# Nanobody replacements against a Flavobacterium CheY-like receiver domain

The target is a CheY chemotaxis protein or CheY-like receiver domain from Flavobacterium.

Target sequence: MKDPKLLFYLDDDRDDLTFFKDAAAQLGHLVTTYTNAPDLMLDLNLAAEKPHAIFLDVHMPLVNGEEILAVLKQSNDWKNIPVVMISGAYPKKLVKQYTDSGADYLMKKRSTMPDLKTAIDEALQSLPMTSV

Starting nanobody, numbered sequentially along the chain: QVQLQESGGGLVQAGGSLRLSCAASGSTFSIYAIGWYRQAPGKEREFVAGIYFPGVILYADSVKGRFTISRDNDTVYLQMNSLKPEDTAVYYCAASRWLSLLSSEAVDYWGQGTQVTVSS

Folding the sequences together gives this model.
């Protein structure tokens, strides 16, 4: 509550988007949710205010999360926005792939509101201060 | 609908260069990623390079430093330098409405392909 953040979250699962948005709102944050990568990128390109962090779901059938991460991190305009990957599981191979591609944090999906709020708070506290 | 037409393939000796072109026509305003795949005989299609809205470029590791993708309006180019026999393949232009070229299911439009043959 004491430091509101603007967060973007891309996930094709609407229930996960709603659950995350509700948890972050209880922490005092504003979340814009996206079900597709083009809408996310259009808002980033036009936004007067950049998000404090972008959360990306790992498993989306029409959107490769690692590909989107790479696009964000190779953009001169957006590479400094922290990116948090969200997945139900992290085999060691995936941890290395996302870390090598520039992910700033790897967050595991949570099934309860208290666990999700804790996970979001821990993710945000671990991110570097970003100059935009 | 979007139509993609490749050109510029051919036969070249190892170490040589080729420039491929992909002309996109139709309702191209809906395309958020466009680029190149290739398919060698007996292998699956593999991503080569792509340009992603609003202008970010990605390359496969196997072509980094040798290939350069660029765009002029609705035409996308692939400059291929220091060609190797392993680059021999049919090269396909690919376009996506979903900003994803690495998922073949997200590729909405494919060109007909242009053959590149690199002799040793």
């Amino acid at each position: 509550m004491k430091d509101p953040k603007l967060l973007f979250y891309l996930d094709d699962d609407r229930d996960d988007l709603t659950f995350f948005k509700d948890a972050a709102a209880q922490l005092g944050h504003l979340v814009t949710t996206y079900t597709n990568a083009p809408d996310l990128m259009l808002d980033l390109n036009l936004a007067a205010e950049k998000p404090h962090a972008i959360f990306l779901d790992v498993h989306m059938p029409l959107v490769n999360g690692e590909e989107i991460l790479a696009v964000l991190k190779q953009s001169n305009d957006w590479k400094n926005i922290p990116v948090v990957m969200i997945s139900g599981a992290y085999p060691k191979k995936l941890v290395k792939q996302y870390t090598d591609s520039g992910a700033d944090y790897l967050m595991k999906k949570r099934s309860t509101m208290p666990d999700l709020k804790t996970a979001i708070d821990e993710a945000l506290q671990s991110l570097p201060m970003t100059s935009v | 609908q979007v139509q993609l037409q490749e050109s510029g393939g051919g036969l070249v000796q190892a170490g040589g260069s080729l420039r491929l072109s992909c002309a996109a026509s139709g309702s191209t305003f809906s395309i958020y990623a466009i680029g190149w795949y290739r398919q060698a005989p007996g292998k699956e299609r593999e991503f080569v390079a792509g340009i992603y809205f609003p202008g970010v470029i990605l390359y496969a590791d196997s072509v980094k430093g040798r290939f350069t993708i660029s765009r002029d309006n609705d035409t996308v180019y692939l400059q291929m330098n220091s060609l190797k026999p392993e680059d021999t393949a049919v090269y396909y232009c690919a376009a996506s409405r979903w900003l994803s070229l690495l998922s073949s299911e997200a590729v909405d439009y494919w060109g007909q392909g242009t053959q590149v043959t690199v002799s040793s």

All structures and binding effects described here are computed, and none is measured.

Step 1. The starting nanobody is the first reference, and the replacements are Ser100→Gly/Ala106→Gly, in CDR3. Ser100 hydrogen-bonds to target Glu67, and Ala106 rests on target Leu62. The pair is predicted to be neutral and is not kept. Gly100 bonds to Glu67 through its backbone, while Gly106 only grazes Leu62. Contacts elsewhere shift, perhaps with offsetting gains and losses.

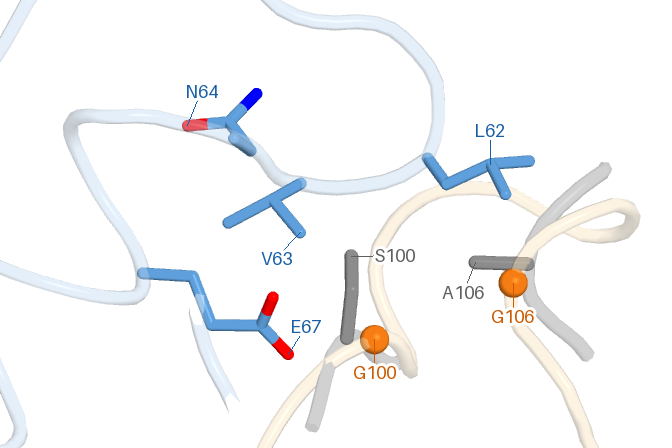
Ser100→Gly/Ala106→Gly near target Leu62 and Glu67, with old side chains gray, new ones orange and target residues blue. These views use one predicted model apiece and draw its polar contacts as dashes; only those that persist from model to model count as bonds in the text.

Step 2. In Phe53→Ile/Leu102→Arg, CDR2's Phe53 lies against the target's helical Met41, Leu42 and Asn45, while CDR3's Leu102 touches target Glu67 and bonds to it through the backbone. Predicted binding is much weaker, with no reliable pose. Losing the aromatic ring may matter, but the two effects cannot be separated.

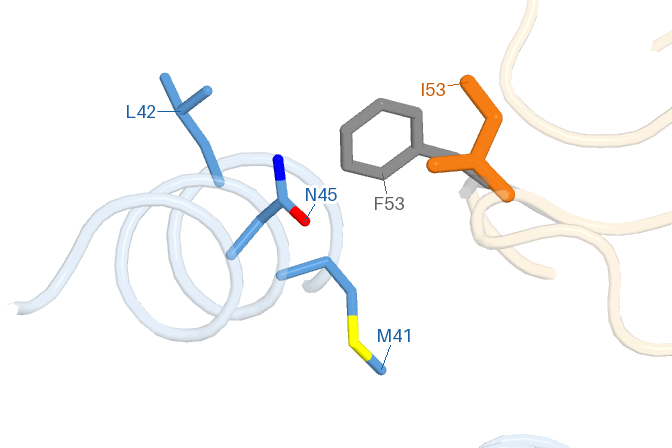
Phe53→Ile beside target Met41, Leu42 and Asn45.

Step 3. Leu101→Arg alters a CDR3 residue whose backbone hydrogen-bonds to target Glu67. The variant is a far poorer predicted binder and cannot be placed with confidence. Arginine has the same backbone groups, so the contacts do not explain this; its side chain may disturb the loop.

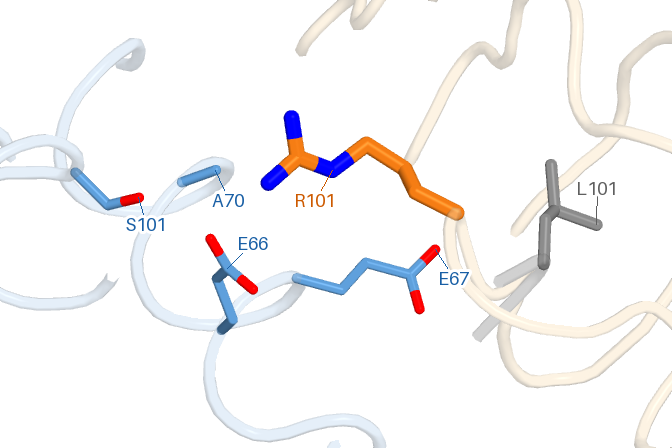
Leu101→Arg overlaid on the reference pose, near target Glu66, Glu67 and Ala70.

Step 4. Tyr32→Ile changes the CDR1 residue covering target Pro38 and Leu42. It is predicted to diminish binding sharply, leaving the pose uncertain. A short, branched side chain probably cannot cover this helix surface as a flat ring does.

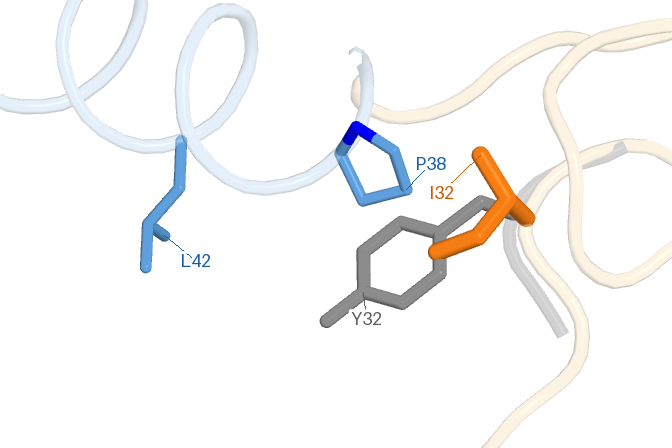
Tyr32→Ile beside target Pro38 and Leu42.

Step 5. Leu99→Met/Ser103→Leu falls within CDR3, where Leu99 contacts target Ala37, Pro38 and Met41, and Ser103 only brushes target Glu67. The result is a better predicted binder and becomes the reference. Met99 keeps the same partners, and Leu103 settles against Leu62 and Asn64 in a target loop. That added packing is a plausible cause, though neither replacement is tested alone.

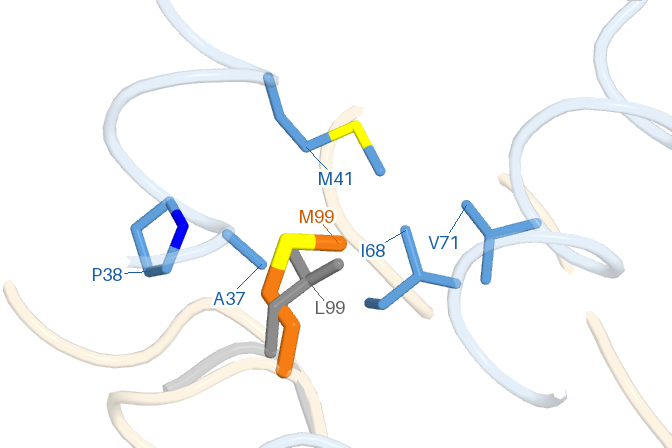
Leu99→Met with target Ala37, Pro38, Met41, Ile68 and Val71.

Step 6. Tyr32→Asp/Tyr52→Leu removes the ring on target Pro38 and Leu42, along with a CDR2 ring that hydrogen-bonds to target Glu67 and lies against Glu67 and Val71. The pair is predicted to be strongly deleterious, and no dependable complex emerges. Aspartate brings charge to a nonpolar patch, and leucine's side chain cannot hydrogen-bond; either could be responsible.

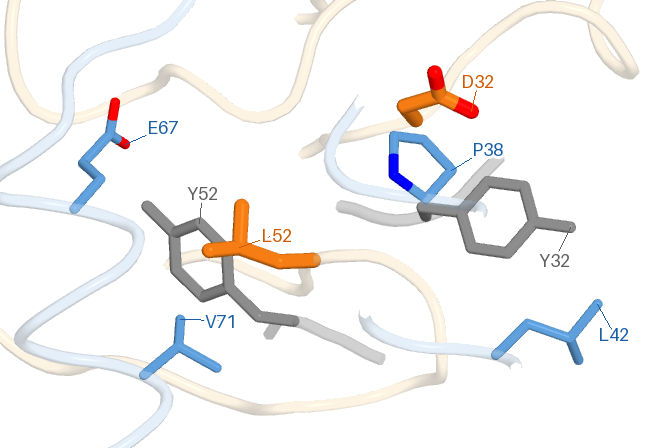
Tyr32→Asp/Tyr52→Leu with target Pro38, Leu42, Glu67 and Val71.

Step 7. Phe53→Arg/Leu102→Gln puts polar side chains at the contacts with target Met41, Leu42 and Asn45 and with target Glu67, respectively. Predicted binding is far weaker, and the binding mode is unresolved. Arginine likely suits the largely hydrophobic site of Phe53 poorly, although Gln102 may contribute.

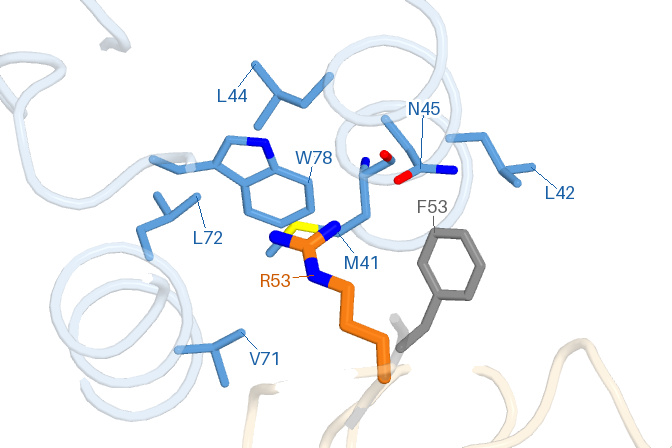
Phe53→Arg overlaid on the reference pose, near target Met41, Leu42, Asn45 and Trp78.

Step 8. Tyr52→Glu replaces only the tyrosine that meets target Glu67 and Val71. This is predicted to diminish binding greatly, with no trustworthy pose. The likely reason is that a ring donating a hydrogen bond gives way to a carboxylate that repels Glu67.

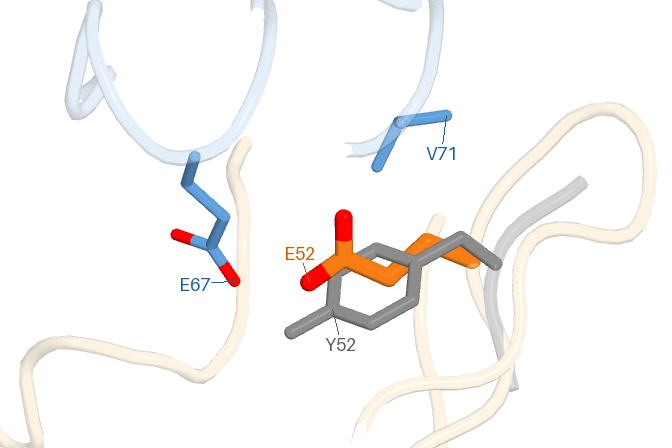
Tyr52→Glu overlaid on the reference pose, beside target Glu67 and Val71.

Step 9. With Pro54→Ala/Leu103→Ala, the residues changed are CDR2's Pro54, on target Trp78, and Leu103, on target Leu62 and Asn64. The variant is a poorer predicted binder. Ala54 still meets Trp78, but Ala103 loses both partners and merely skims target Pro61. Binder Met99 also trades target Ala37 for Val71. Lost packing at 103 fits step 5, though removing proline may also loosen CDR2.

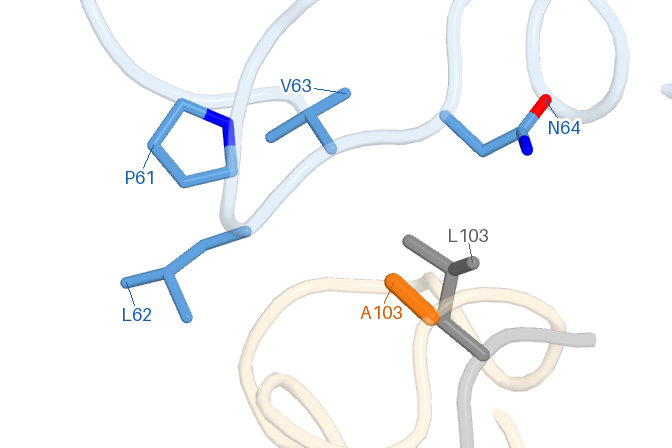
Leu103→Ala beside target Pro61, Leu62, Val63 and Asn64.

Step 10. Trp98→Tyr/Leu102→Lys alters CDR3 residues touching target Asn36 and Glu67, respectively. Predicted binding is about the same, and the reference stands. Tyr98 has only faint contact with target Ala37 and Pro38, while Lys102 preserves the packing and backbone bond to Glu67. This tolerance of lysine points toward position 53 as the trouble in steps 2 and 7, without proving it.

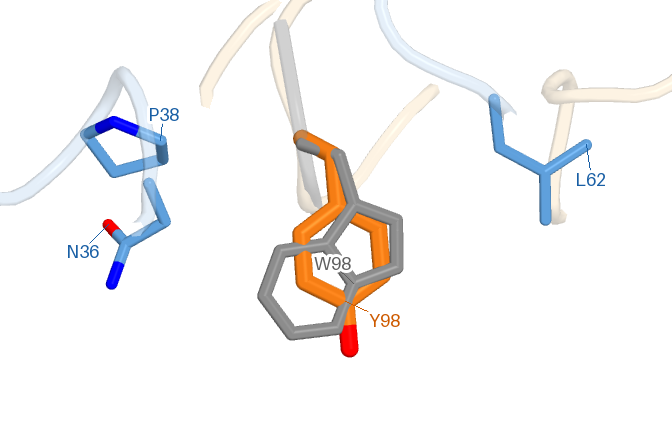
Trp98→Tyr near target Asn36, Pro38 and Leu62.

Step 11. Leu103→Arg revisits the side chain on target Leu62 and Asn64. It is predicted to be highly deleterious. Arg103 retains Asn64 but leaves Leu62; elsewhere, binder Tyr32 loses target Leu42, and binder Val56 loses target Gln74. Hydrophobic contact with Leu62 appears to matter, and a long, charged side chain may shift the whole nanobody.

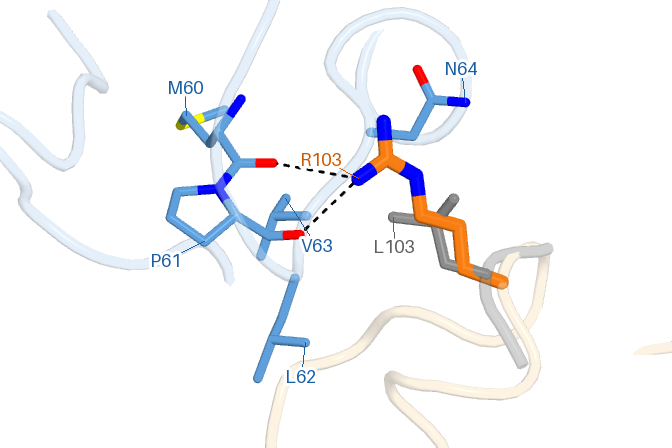
Leu103→Arg beside the target loop from Met60 to Asn64.

Step 12. Phe53→Ile/Ser100→Leu exchanges the ring on target Met41, Leu42 and Asn45 and the serine bonded to target Glu67. The variant is a much poorer predicted binder, lacking a well-defined pose. Ile53 recurs from step 2 and is suspect, but leucine may also crowd position 100, where serine and glycine fit.

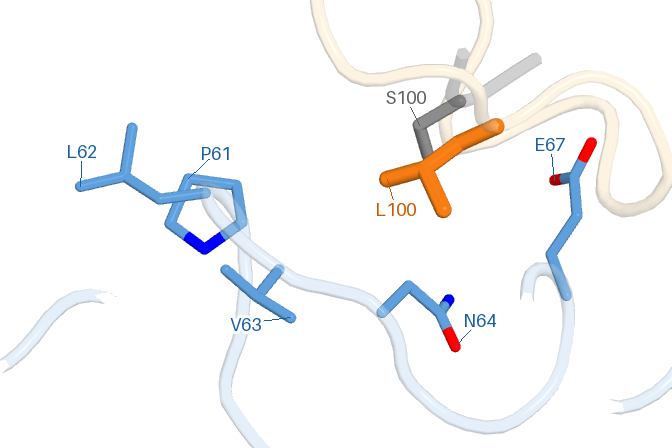
Ser100→Leu near target Pro61 to Asn64 and Glu67.

Step 13. Leu102→Phe/Val107→Ile pairs the residue on target Glu67 with a CDR3 residue that has no persistent target contact. Together they are predicted to boost binding, giving a new reference. Phe102 keeps the Glu67 interactions and also reaches target Asn64, while binder Ser100 moves its hydrogen bond from Glu67 to the backbone of target Leu62. The broader ring may explain the gain, but Ile107, still without steady contact, could act indirectly.

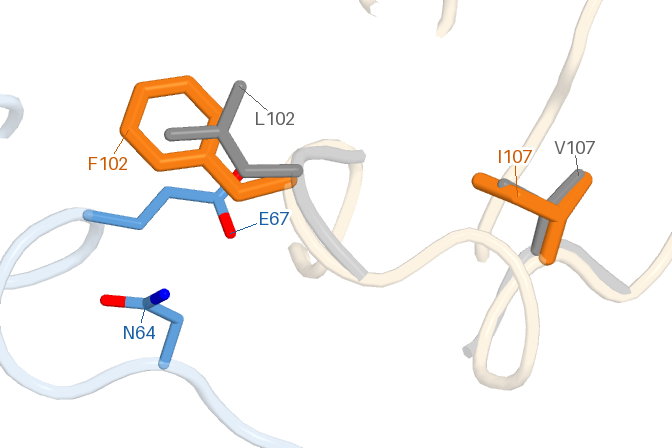
Leu102→Phe/Val107→Ile, with target Asn64 and Glu67.

Step 14. Trp98→Gly removes the indole that rests on target Asn36. Predicted binding is stronger, and this design becomes the reference. Gly98 scarcely reaches target Ala37 and Pro38, so the contacts do not account for the gain. Less bulk or a freer backbone may help CDR3 settle.

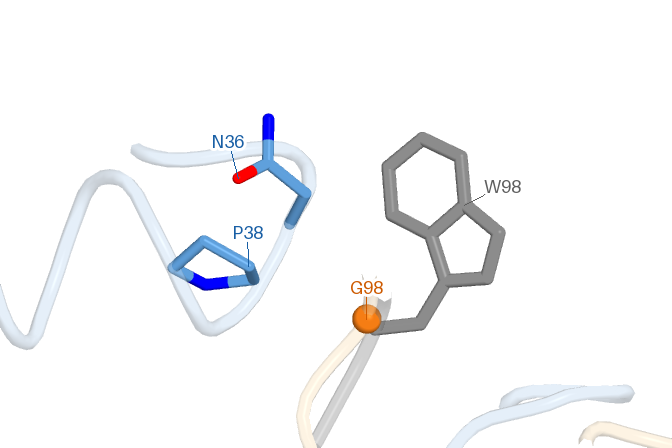
Trp98→Gly near target Asn36 and Pro38.

Step 15. Phe53→Tyr/Phe102→Tyr adds a hydroxyl to the ring on target Met41, Leu42 and Asn45 and to the ring on target Asn64 and Glu67. The change is predicted to be neutral and is not adopted. Both rings keep their partners, and Tyr53 gains a hydrogen bond to Asn45. Ring packing seems to count for more than the extra bond, which may only replace one to water.

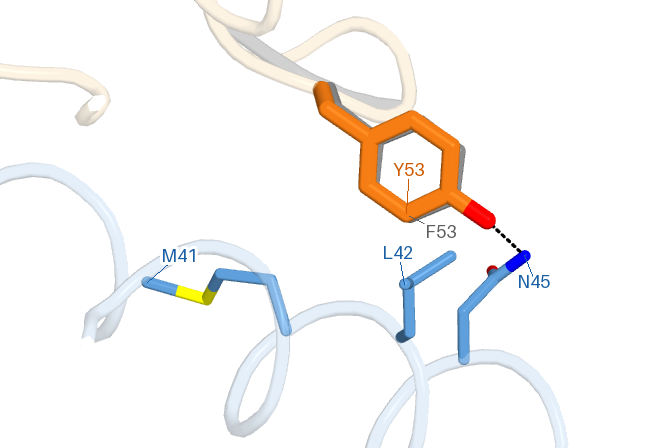
Phe53→Tyr beside target Met41, Leu42 and Asn45.

Step 16. Ser100→Lys/Ala106→Ile enlarges the serine bonded to the backbone of target Leu62 and the alanine resting against that same residue. Predicted binding is far weaker, and no convincing pose is found. Either larger side chain might crowd the target loop.

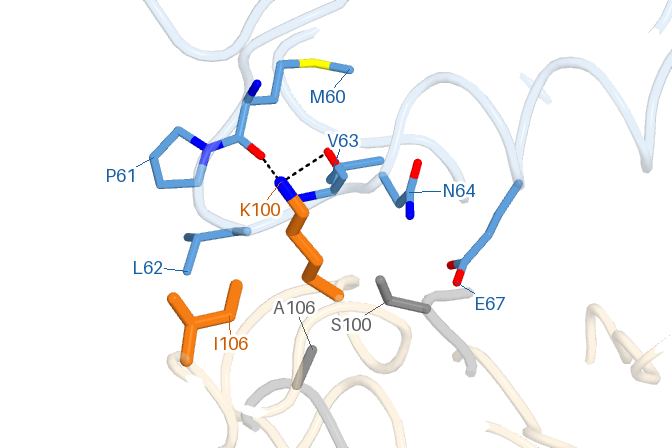
Ser100→Lys/Ala106→Ile with target Met60 to Asn64 and Glu67.

Step 17. Ala106→Ile is made alone, at the contact with target Leu62. Predicted binding is essentially unchanged, so the reference stays. Ile106 still lies against Leu62, suggesting room to spare. This implicates Lys100 in step 16, probably because it is too large for the site.

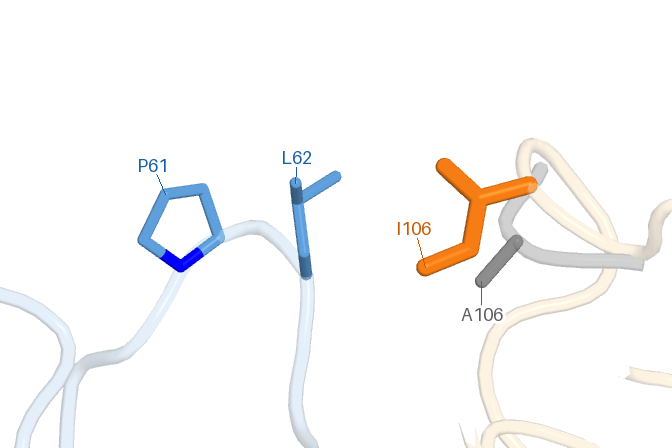
Ala106→Ile beside target Pro61 and Leu62.

The best design is the reference from step 14, carrying Trp98→Gly/Leu99→Met/Leu102→Phe/Ser103→Leu/Val107→Ile. It is a far better predicted binder than the starting nanobody, with a confidently modelled interface.

Final sequence: QVQLQESGGGLVQAGGSLRLSCAASGSTFSIYAIGWYRQAPGKEREFVAGIYFPGVILYADSVKGRFTISRDNDTVYLQMNSLKPEDTAVYYCAASRGMSLFLSEAIDYWGQGTQVTVSS

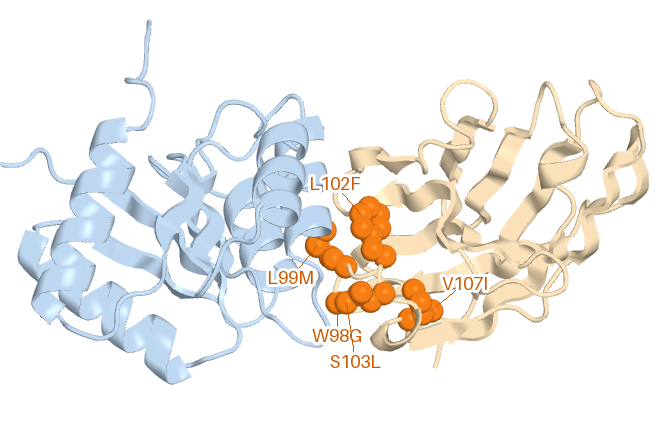
The final complex, with the target pale blue, the binder pale orange and side chains that differ from the start as orange spheres.

Against the target's two contacted helices, the predictions favor aromatic binder residues: Tyr32 over Pro38 and Leu42, phenylalanine or tyrosine at 53 over Met41, Leu42 and Asn45, and Tyr52 on Glu67 and Val71. Binder Met99 covers target Ala37, Pro38 and Met41. Binder Pro54 meets target Asn45 and Trp78, and binder Val56 and Leu58, never varied, lie around target Val71 and Gln74.

At target Glu67 and the neighboring Leu62–Asn64 loop, the predictions favor a CDR3 that offers backbone hydrogen bonds from 101 and 102, a small residue at 100 and hydrophobic Leu103. The best design has phenylalanine at 102, though that position and 106 tolerate some variety, and glycine is preferred to tryptophan at 98. The predictions disfavor losing the rings at 32, 52 and probably 53, an acid facing target Glu67, bulk at 100, and arginine at 101 or 103.